# Stepwise mutation of a minibinder against a Rhizorhabdus DUF6362 domain-containing protein

Target, a DUF6362 domain-containing protein from Rhizorhabdus sp. (possibly one domain of it): MITEAEEAMLWLRWLEKDDAQIVWLRANRTPWKKICWEVGLSRPAANRHWQYGIAVITWRLNGRAPSAKRSRRFVVENADRLSRKIVM

Starting minibinder, 88 residues: NAEDDAERAENQESLLKYFLKALRRIAKKKKNPKLKREAEQMASVVQKQLSKLQTLKRNGVRASKRTLSRGSKIIRDAITAILDLAFQ

Computed backbone of the complex, before any changes:
């Protein structure tokens, strides 16, 4: 039987290493201040990695992989709009 | 295209069933009443979308792009909730 935590770890395999690290740390309730110190990023930069990671998981669970040609901003902004005429 | 939307509806139904089970297990295991309520509230949102998709499928009615877009957002919210709650 696979636990909810084990399932979440399988989702992390879809992510780039830096994104996965930040998503993992937030999943363990690590405070943003500690995350930023650990990864050497500003809070806004760390948050952007987190948002992108969640977006990639969302894309993948909707049956689509983000194109390597699309910007990270495009992927984040369109995660809620995949069914709205986004041609891949 | 229409094939992508149909496949997406089937994917949403499958994922929502899984997320519902996961969120209910999380809620059952939680000792903290705030975390328990968070899991239950997200489970309720997931249940409603799942029921809508199942009713449409049973009646032979195709889910609209608006329904699928709403489902995509619910999937993202469920991912976030499971990530936030599974390790606490």
């Amino acid at each position: 039987m696979i636990t909810e935590a084990e399932e979440a770890m399988l989702w992390l395999r879809w992510l780039e290493k830096d994104d996965a690290q930040i998503v993992w740390l937030r999943a363990n309730r690590t405070p943003w201040k500690k995350i930023c110190w650990e990864v050497g990023l500003s809070r806004p930069a760390a948050n952007r990695h987190w948002q992108y990671g969640i977006a990639v998981i969302t894309w993948r669970l909707n049956g689509r992989a983000p194109s390597a040609k699309r910007s990270r901003r495009f992927v984040v902004e369109n995660a809620d709009r995949l069914s709205r005429k986004i041609v891949m | 295209n229409a094939e992508d939307d149909a496949e997406r509806a089937e994917n949403q139904e499958s994922l929502l069933k899984y997320f519902l089970k996961a969120l209910r297990r999380i809620a059952k295991k939680k000792k903290n009443p705030k975390l328990k309520r968070e899991a239950e509230q997200m489970a309720s949102v997931v249940q409603k979308q799942l029921s809508k998709l199942q009713t449409l499928k049973r009646n032979g009615v195709r889910a609209s792009k608006r329904t699928l877009s709403r489902g995509s957002k619910i999937i993202r919210d469920a991912i976030t909730a499971i990530l936030d709650l599974a390790f606490q």

The site was largely helical. In the starting model, binder helices 1 and 3 and the C-terminal loop covered a nonpolar surface that included target Ala5, Ala8, Trp11, Trp24, Ala27, Ile54, Ile57 and Leu61. They also met the acidic target residues Glu4, Glu7 and Asp80.

All structures and mutational effects came from calculation, and none from experiment. Each step was compared with the parent sequence, meaning the best design up to that point.

## 1. Phe87→Gly

Binder Phe87, in the C-terminal loop, rested against target Ala5, Ala8 and Trp24. Its mutation to glycine made no clear difference in silico, and the parent was kept. Gly87 only grazed target Trp24 and Asn28. The contacts did not explain why losing the ring cost so little.

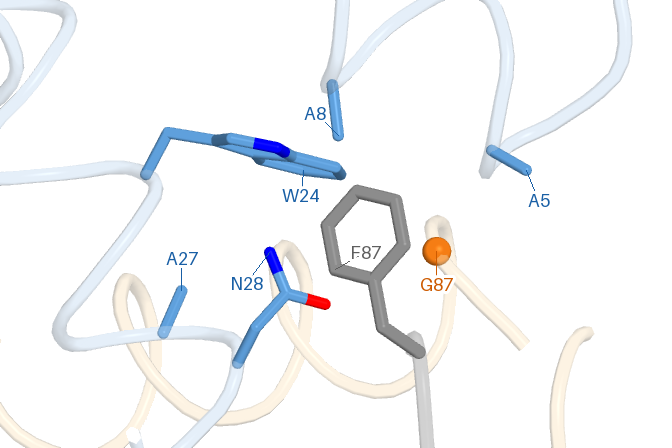
Phe87→Gly, with the old side chain in gray, the new residue in orange, and target Ala5, Ala8, Trp24 and Asn28 in blue. Only one of the repeated predictions is pictured each time, with dashes for its possible hydrogen bonds; the discussion ignores those that don't recur across predictions.

## 2. Ile26→Leu

Ile26, in binder helix 1, lay against target Glu4. Leucine here was favored by the calculation and was carried forward. Leu26 touched the same glutamate, so no new contact accounted for the gain. Leucine generally suits helices better than β-branched isoleucine and may have steadied this segment.

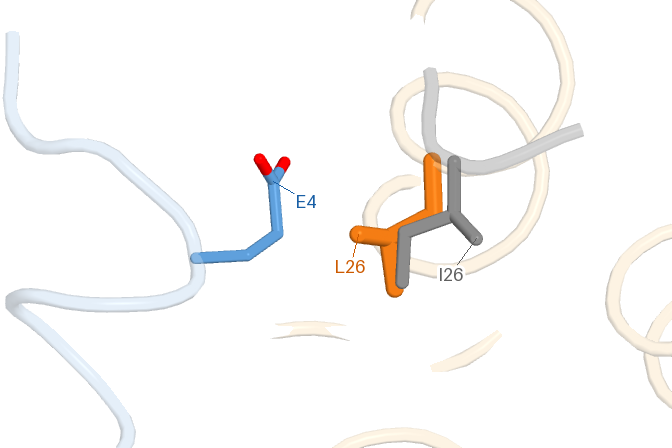
Ile26→Leu beside target Glu4.

## 3. Ala86→Trp

Ala86, in binder helix 3, contacted target Glu4 and Ala5. Tryptophan was predicted to destabilize the complex severely and was discarded. The indole reached target Glu4, Glu7, Ala8 and Trp11, while binder Phe87 exchanged its contact with target Ala5 for one with Asn28. The added bulk probably disturbed a close fit between the helices, despite touching more of the target.

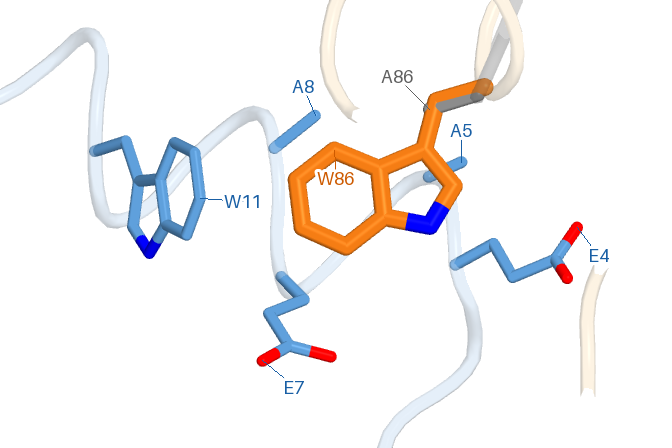
Ala86→Trp with target Glu4, Ala5, Glu7, Ala8 and Trp11.

## 4. Glu38→Gly

From binder helix 2, Glu38 formed a salt bridge with target Arg29. The glycine variant underperformed in silico, so glutamate stayed. Gly38 had no persistent target contact, and interactions around target Asp80 were rearranged. Either the missing charge pair or glycine's tendency to loosen a helix could have been responsible.

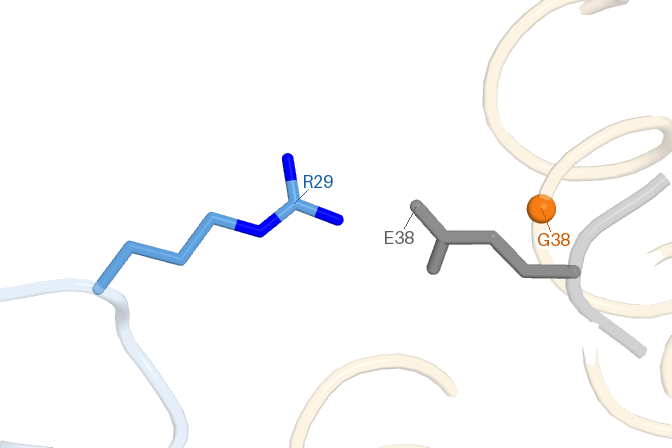
Glu38→Gly and target Arg29.

## 5. Arg8→Gln

Arg8, in binder helix 1, hydrogen-bonded to the backbone of target Asp80 and lay alongside target Arg81. Glutamine brought a predicted gain and entered the parent sequence. Gln8 contacted target Ser83 instead. Removing a positive charge near a target loop bearing Arg81, Arg84 and Lys85 may have been worth more than the lost hydrogen bond.

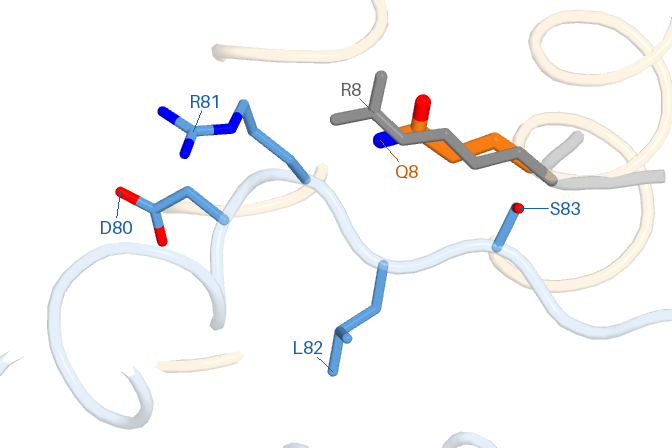
Arg8→Gln near target Asp80, Arg81, Leu82 and Ser83.

## 6. Gln88→Tyr

The binder's terminal residue, Gln88, leaned on target Arg29. The calculation disfavored tyrosine, which was not adopted. Tyr88 kept the Arg29 contact, touched target Asn28 and hydrogen-bonded to its backbone. These apparently useful additions left the result unexplained.

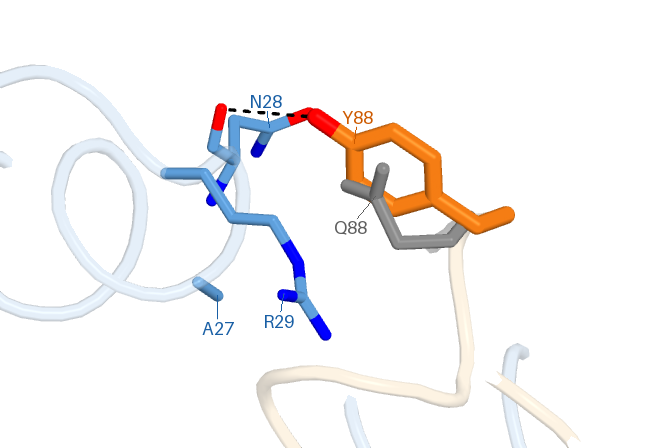
Gln88→Tyr with target Ala27, Asn28 and Arg29.

## 7. Arg76→Ala

Arg76, in binder helix 3, was salt-bridged to target Asp80. The alanine variant was expected to be a much weaker binder and was dropped. Ala76 merely brushed target Ile54, and binder Asp84 and Gln88 lost their contacts with target Arg29. The salt bridge probably helped to hold helix 3 in position.

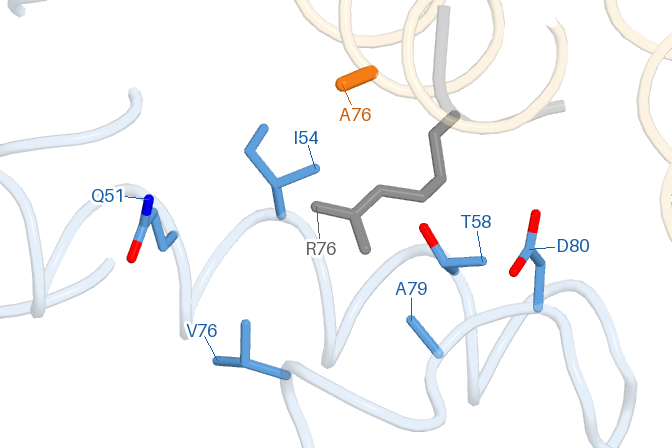
Arg76→Ala among target Gln51, Ile54, Thr58 and Asp80.

## 8. Leu15→Thr

Leu15, in binder helix 1, made a nonpolar contact with target Leu61. A large predicted loss followed its mutation to threonine, and leucine was retained. Thr15 hydrogen-bonded to the Leu61 backbone but no longer supplied the same packing. A short, polar, β-branched side chain was apparently a poor substitute for hydrophobic cover here.

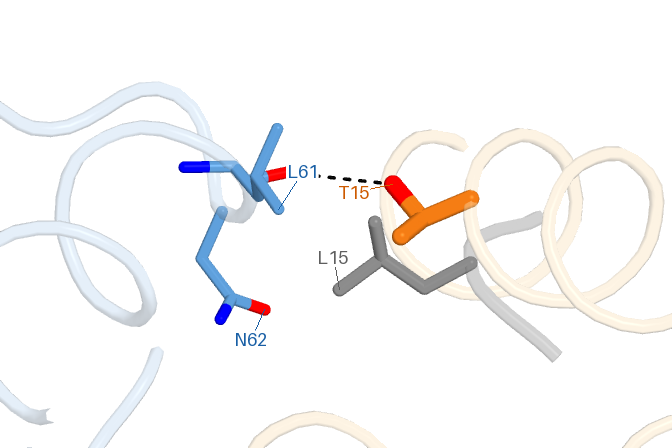
Leu15→Thr beside target Leu61 and Asn62.

## 9. Ala22→Met

Ala22, in binder helix 1, scarcely reached target Glu4. Methionine was predicted to stabilize the complex, and this variant became the parent. Met22 extended across target Glu4, Glu7 and Trp11. Binder Tyr18 gained a hydrogen bond to Trp11, binder Phe19 met the same tryptophan, and binder Phe87 reached target Leu12, although binder Ala86 lost its contacts. The flexible side chain probably filled vacant space beside the indole.

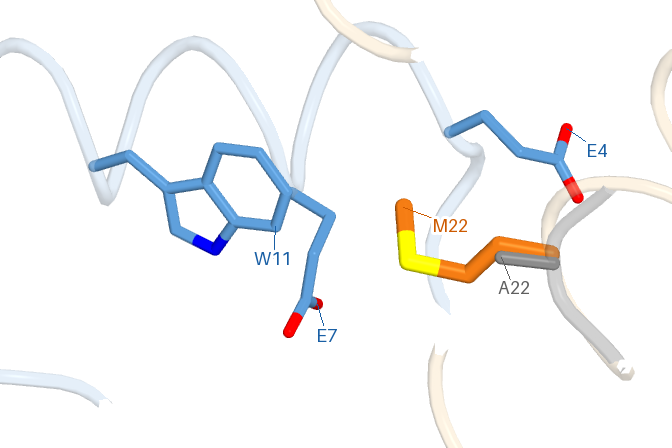
Ala22→Met with target Glu4, Glu7 and Trp11.

## 10. Asn11→Phe

Asn11, in binder helix 1, had only glancing contact with target Asn62 and Arg84. Phenylalanine was strongly disfavored by the calculation and was rejected. Phe11 found no lasting partner on the target. An uncovered aromatic ring at this polar edge may have been costly, although the contacts did not account for the size of the effect.

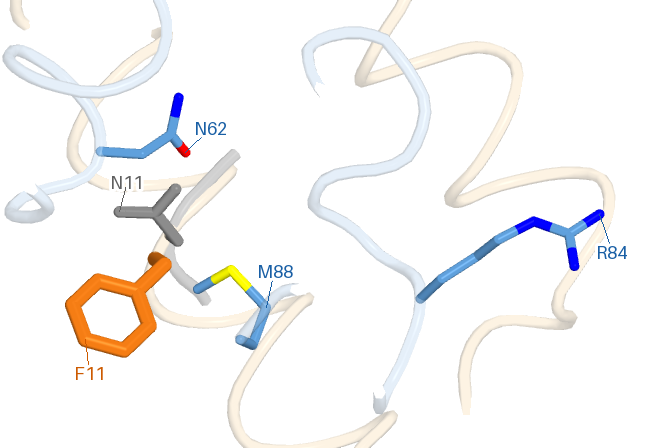
Asn11→Phe with target Asn62, Arg84 and Met88.

## 11. Phe87→Met

In the current parent, binder Phe87 sat among target Ala5, Ala8, Met9, Leu12, Trp24 and Ala27. Methionine underperformed by a wide margin in silico and was not kept. Met87 contacted target Met9, Trp24, Ala27 and Asn28, giving up Ala5, Ala8 and Leu12. A flexible chain may have filled the pocket less well than the ring. Since glycine had been tolerated in step 1, any such dependence on the ring presumably arose as the parent changed.

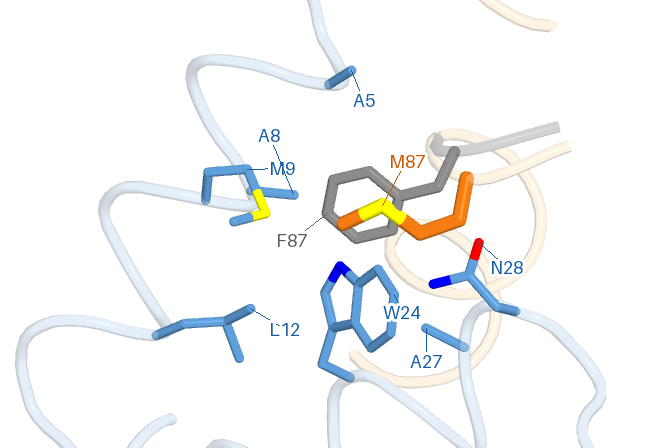
Phe87→Met among target Ala5, Ala8, Met9, Leu12, Trp24, Ala27 and Asn28.

## 12. Leu83→His

Leu83, in binder helix 3, abutted target Trp11. With histidine, the design was expected to bind far more weakly, and the parent stood. His83 touched target Ala8, Trp11, Leu12 and Ala27 and hydrogen-bonded to the Ala8 backbone. Meanwhile, binder Phe87 lost target Leu12, and binder Arg25 lost its salt bridge to target Glu4. Burying a polar imidazole in this nonpolar patch probably cost more than the hydrogen bond returned.

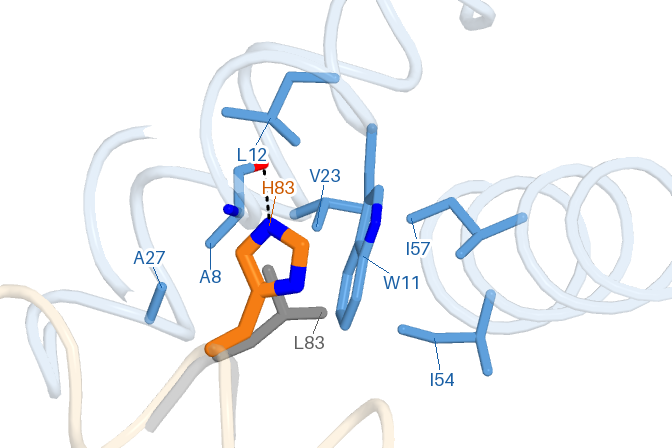
Leu83→His with target Ala8, Trp11, Leu12 and Ala27.

## 13. Thr80→Asp

Thr80, in binder helix 3, lightly touched target Trp50 and Ile54. Aspartate produced a large predicted loss and was set aside. The new side chain lay against Trp50, and the backbone hydrogen bond from binder Asp84 to target Arg29 disappeared. A likely penalty was the partial removal of water from a carboxylate beside hydrophobic residues.

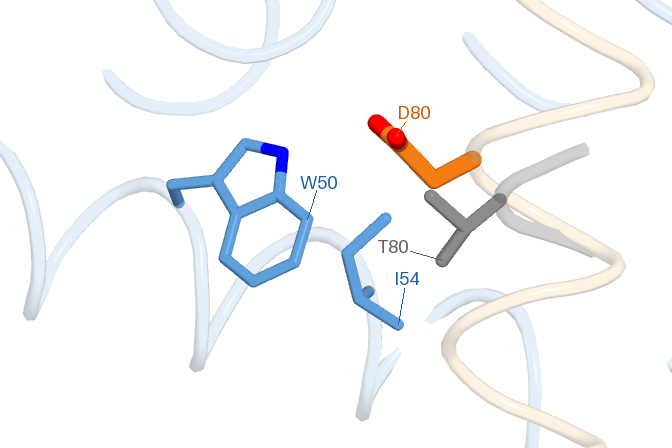
Thr80→Asp beside target Trp50 and Ile54.

## 14. Arg25→Lys

Arg25, in binder helix 1, contacted target Met1 and Glu4 and formed a salt bridge with the latter. The calculation was essentially indifferent to lysine, so arginine remained. Lys25 still touched Glu4 but lacked the salt bridge and the Met1 contact. Keeping a positive charge near the glutamate may have been sufficient.

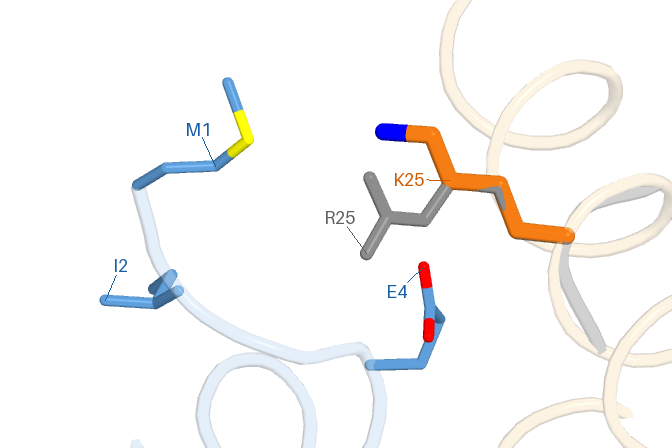
Arg25→Lys near target Met1, Ile2 and Glu4.

## 15. Asn11→Ser

This step returned to binder Asn11, at the fringe of target Asn62 and Arg84. Serine performed on a par with the parent in silico and was not carried forward. Ser11 hydrogen-bonded to Asn62, perhaps to little benefit because water competes for such bonds. Together with step 10, this suggested that the position suited small polar residues better than a bulky nonpolar one.

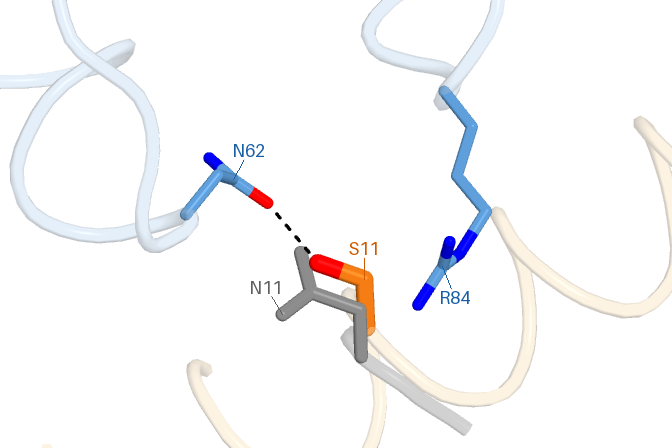
Asn11→Ser with target Asn62 and Arg84.

## 16. Tyr18→Lys

Tyr18, in binder helix 1, lay against target Glu7 and Trp11 and hydrogen-bonded to both. Lysine left the predicted stability of the complex about the same, and tyrosine was kept. Lys18 formed a salt bridge with target Glu7, which plausibly offset the interactions lost with the ring.

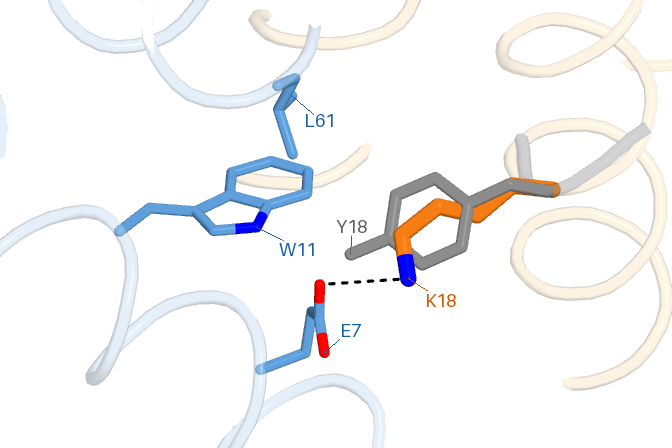
Tyr18→Lys with target Glu7, Trp11 and Leu61.

## 17. Phe87→Tyr

This mutation added a hydroxyl to binder Phe87, whose pocket was lined by target Ala5, Ala8, Met9, Leu12, Trp24 and Ala27. It was predicted to destabilize the complex and was not adopted. Tyr87 hydrogen-bonded to the backbones of Ala5 and Met9 but lost Leu12 and Trp24. The salt bridge between binder Arg76 and target Asp80 also disappeared. Satisfying the hydroxyl may have shifted the ring, and helix 3 with it.

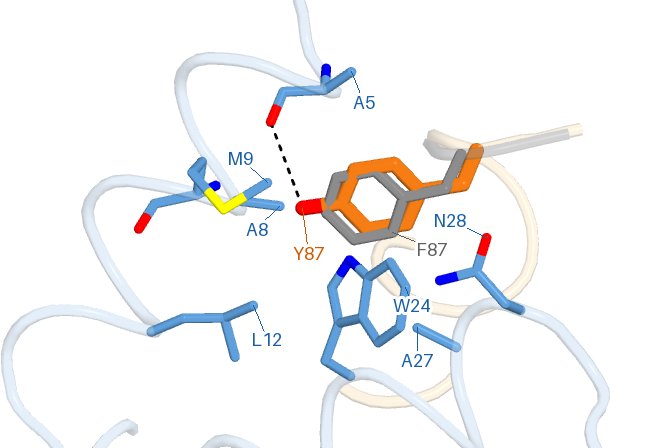
Phe87→Tyr among target Ala5, Ala8, Met9, Leu12, Trp24 and Ala27.

## Final design and preferences of the target

The best design combined Ile26→Leu, Arg8→Gln and Ala22→Met, all in helix 1. It far outperformed the starting design in silico, and its interface was predicted with confidence.

Final sequence: NAEDDAEQAENQESLLKYFLKMLRRLAKKKKNPKLKREAEQMASVVQKQLSKLQTLKRNGVRASKRTLSRGSKIIRDAITAILDLAFQ

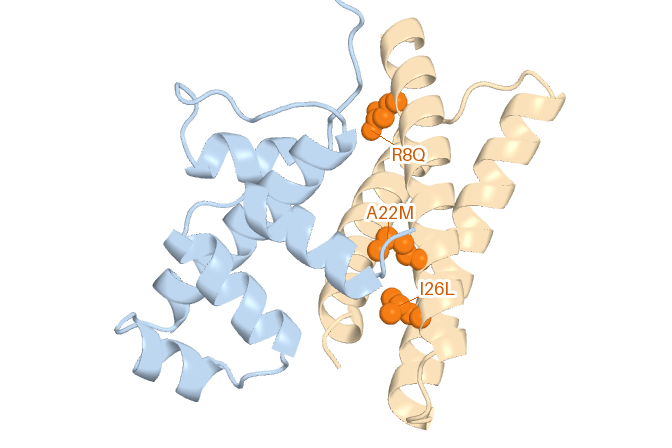
The final complex, with the target in pale blue, the binder in pale orange, and side chains that differ from the start as orange spheres.

The predictions favored a nonpolar binder face over target Trp11, Leu61 and the pocket by Trp24. This meant leucine at binder positions 15 and 83, methionine at 22 and, in the later parent, phenylalanine at 87. Binder Phe19, Ile79 and Ile82 completed this face but were not varied. Nearby, alanine was preferred to tryptophan at 86, and leucine to isoleucine at 26.

Around this core, the calculation favored complementary charges, with binder Arg76 opposite target Asp80 and binder Glu38 opposite target Arg29. Neutral glutamine was preferred to arginine at binder position 8, near the target's basic loop. Lysine was tolerated at binder positions 18 and 25, which faced target glutamates, as was serine at 11.

The predictions argued against large aromatics at binder positions 11, 86 and 88, a negative charge at 80, and polar groups at 15, 83 and 87, even when those groups formed new hydrogen bonds to the target backbone.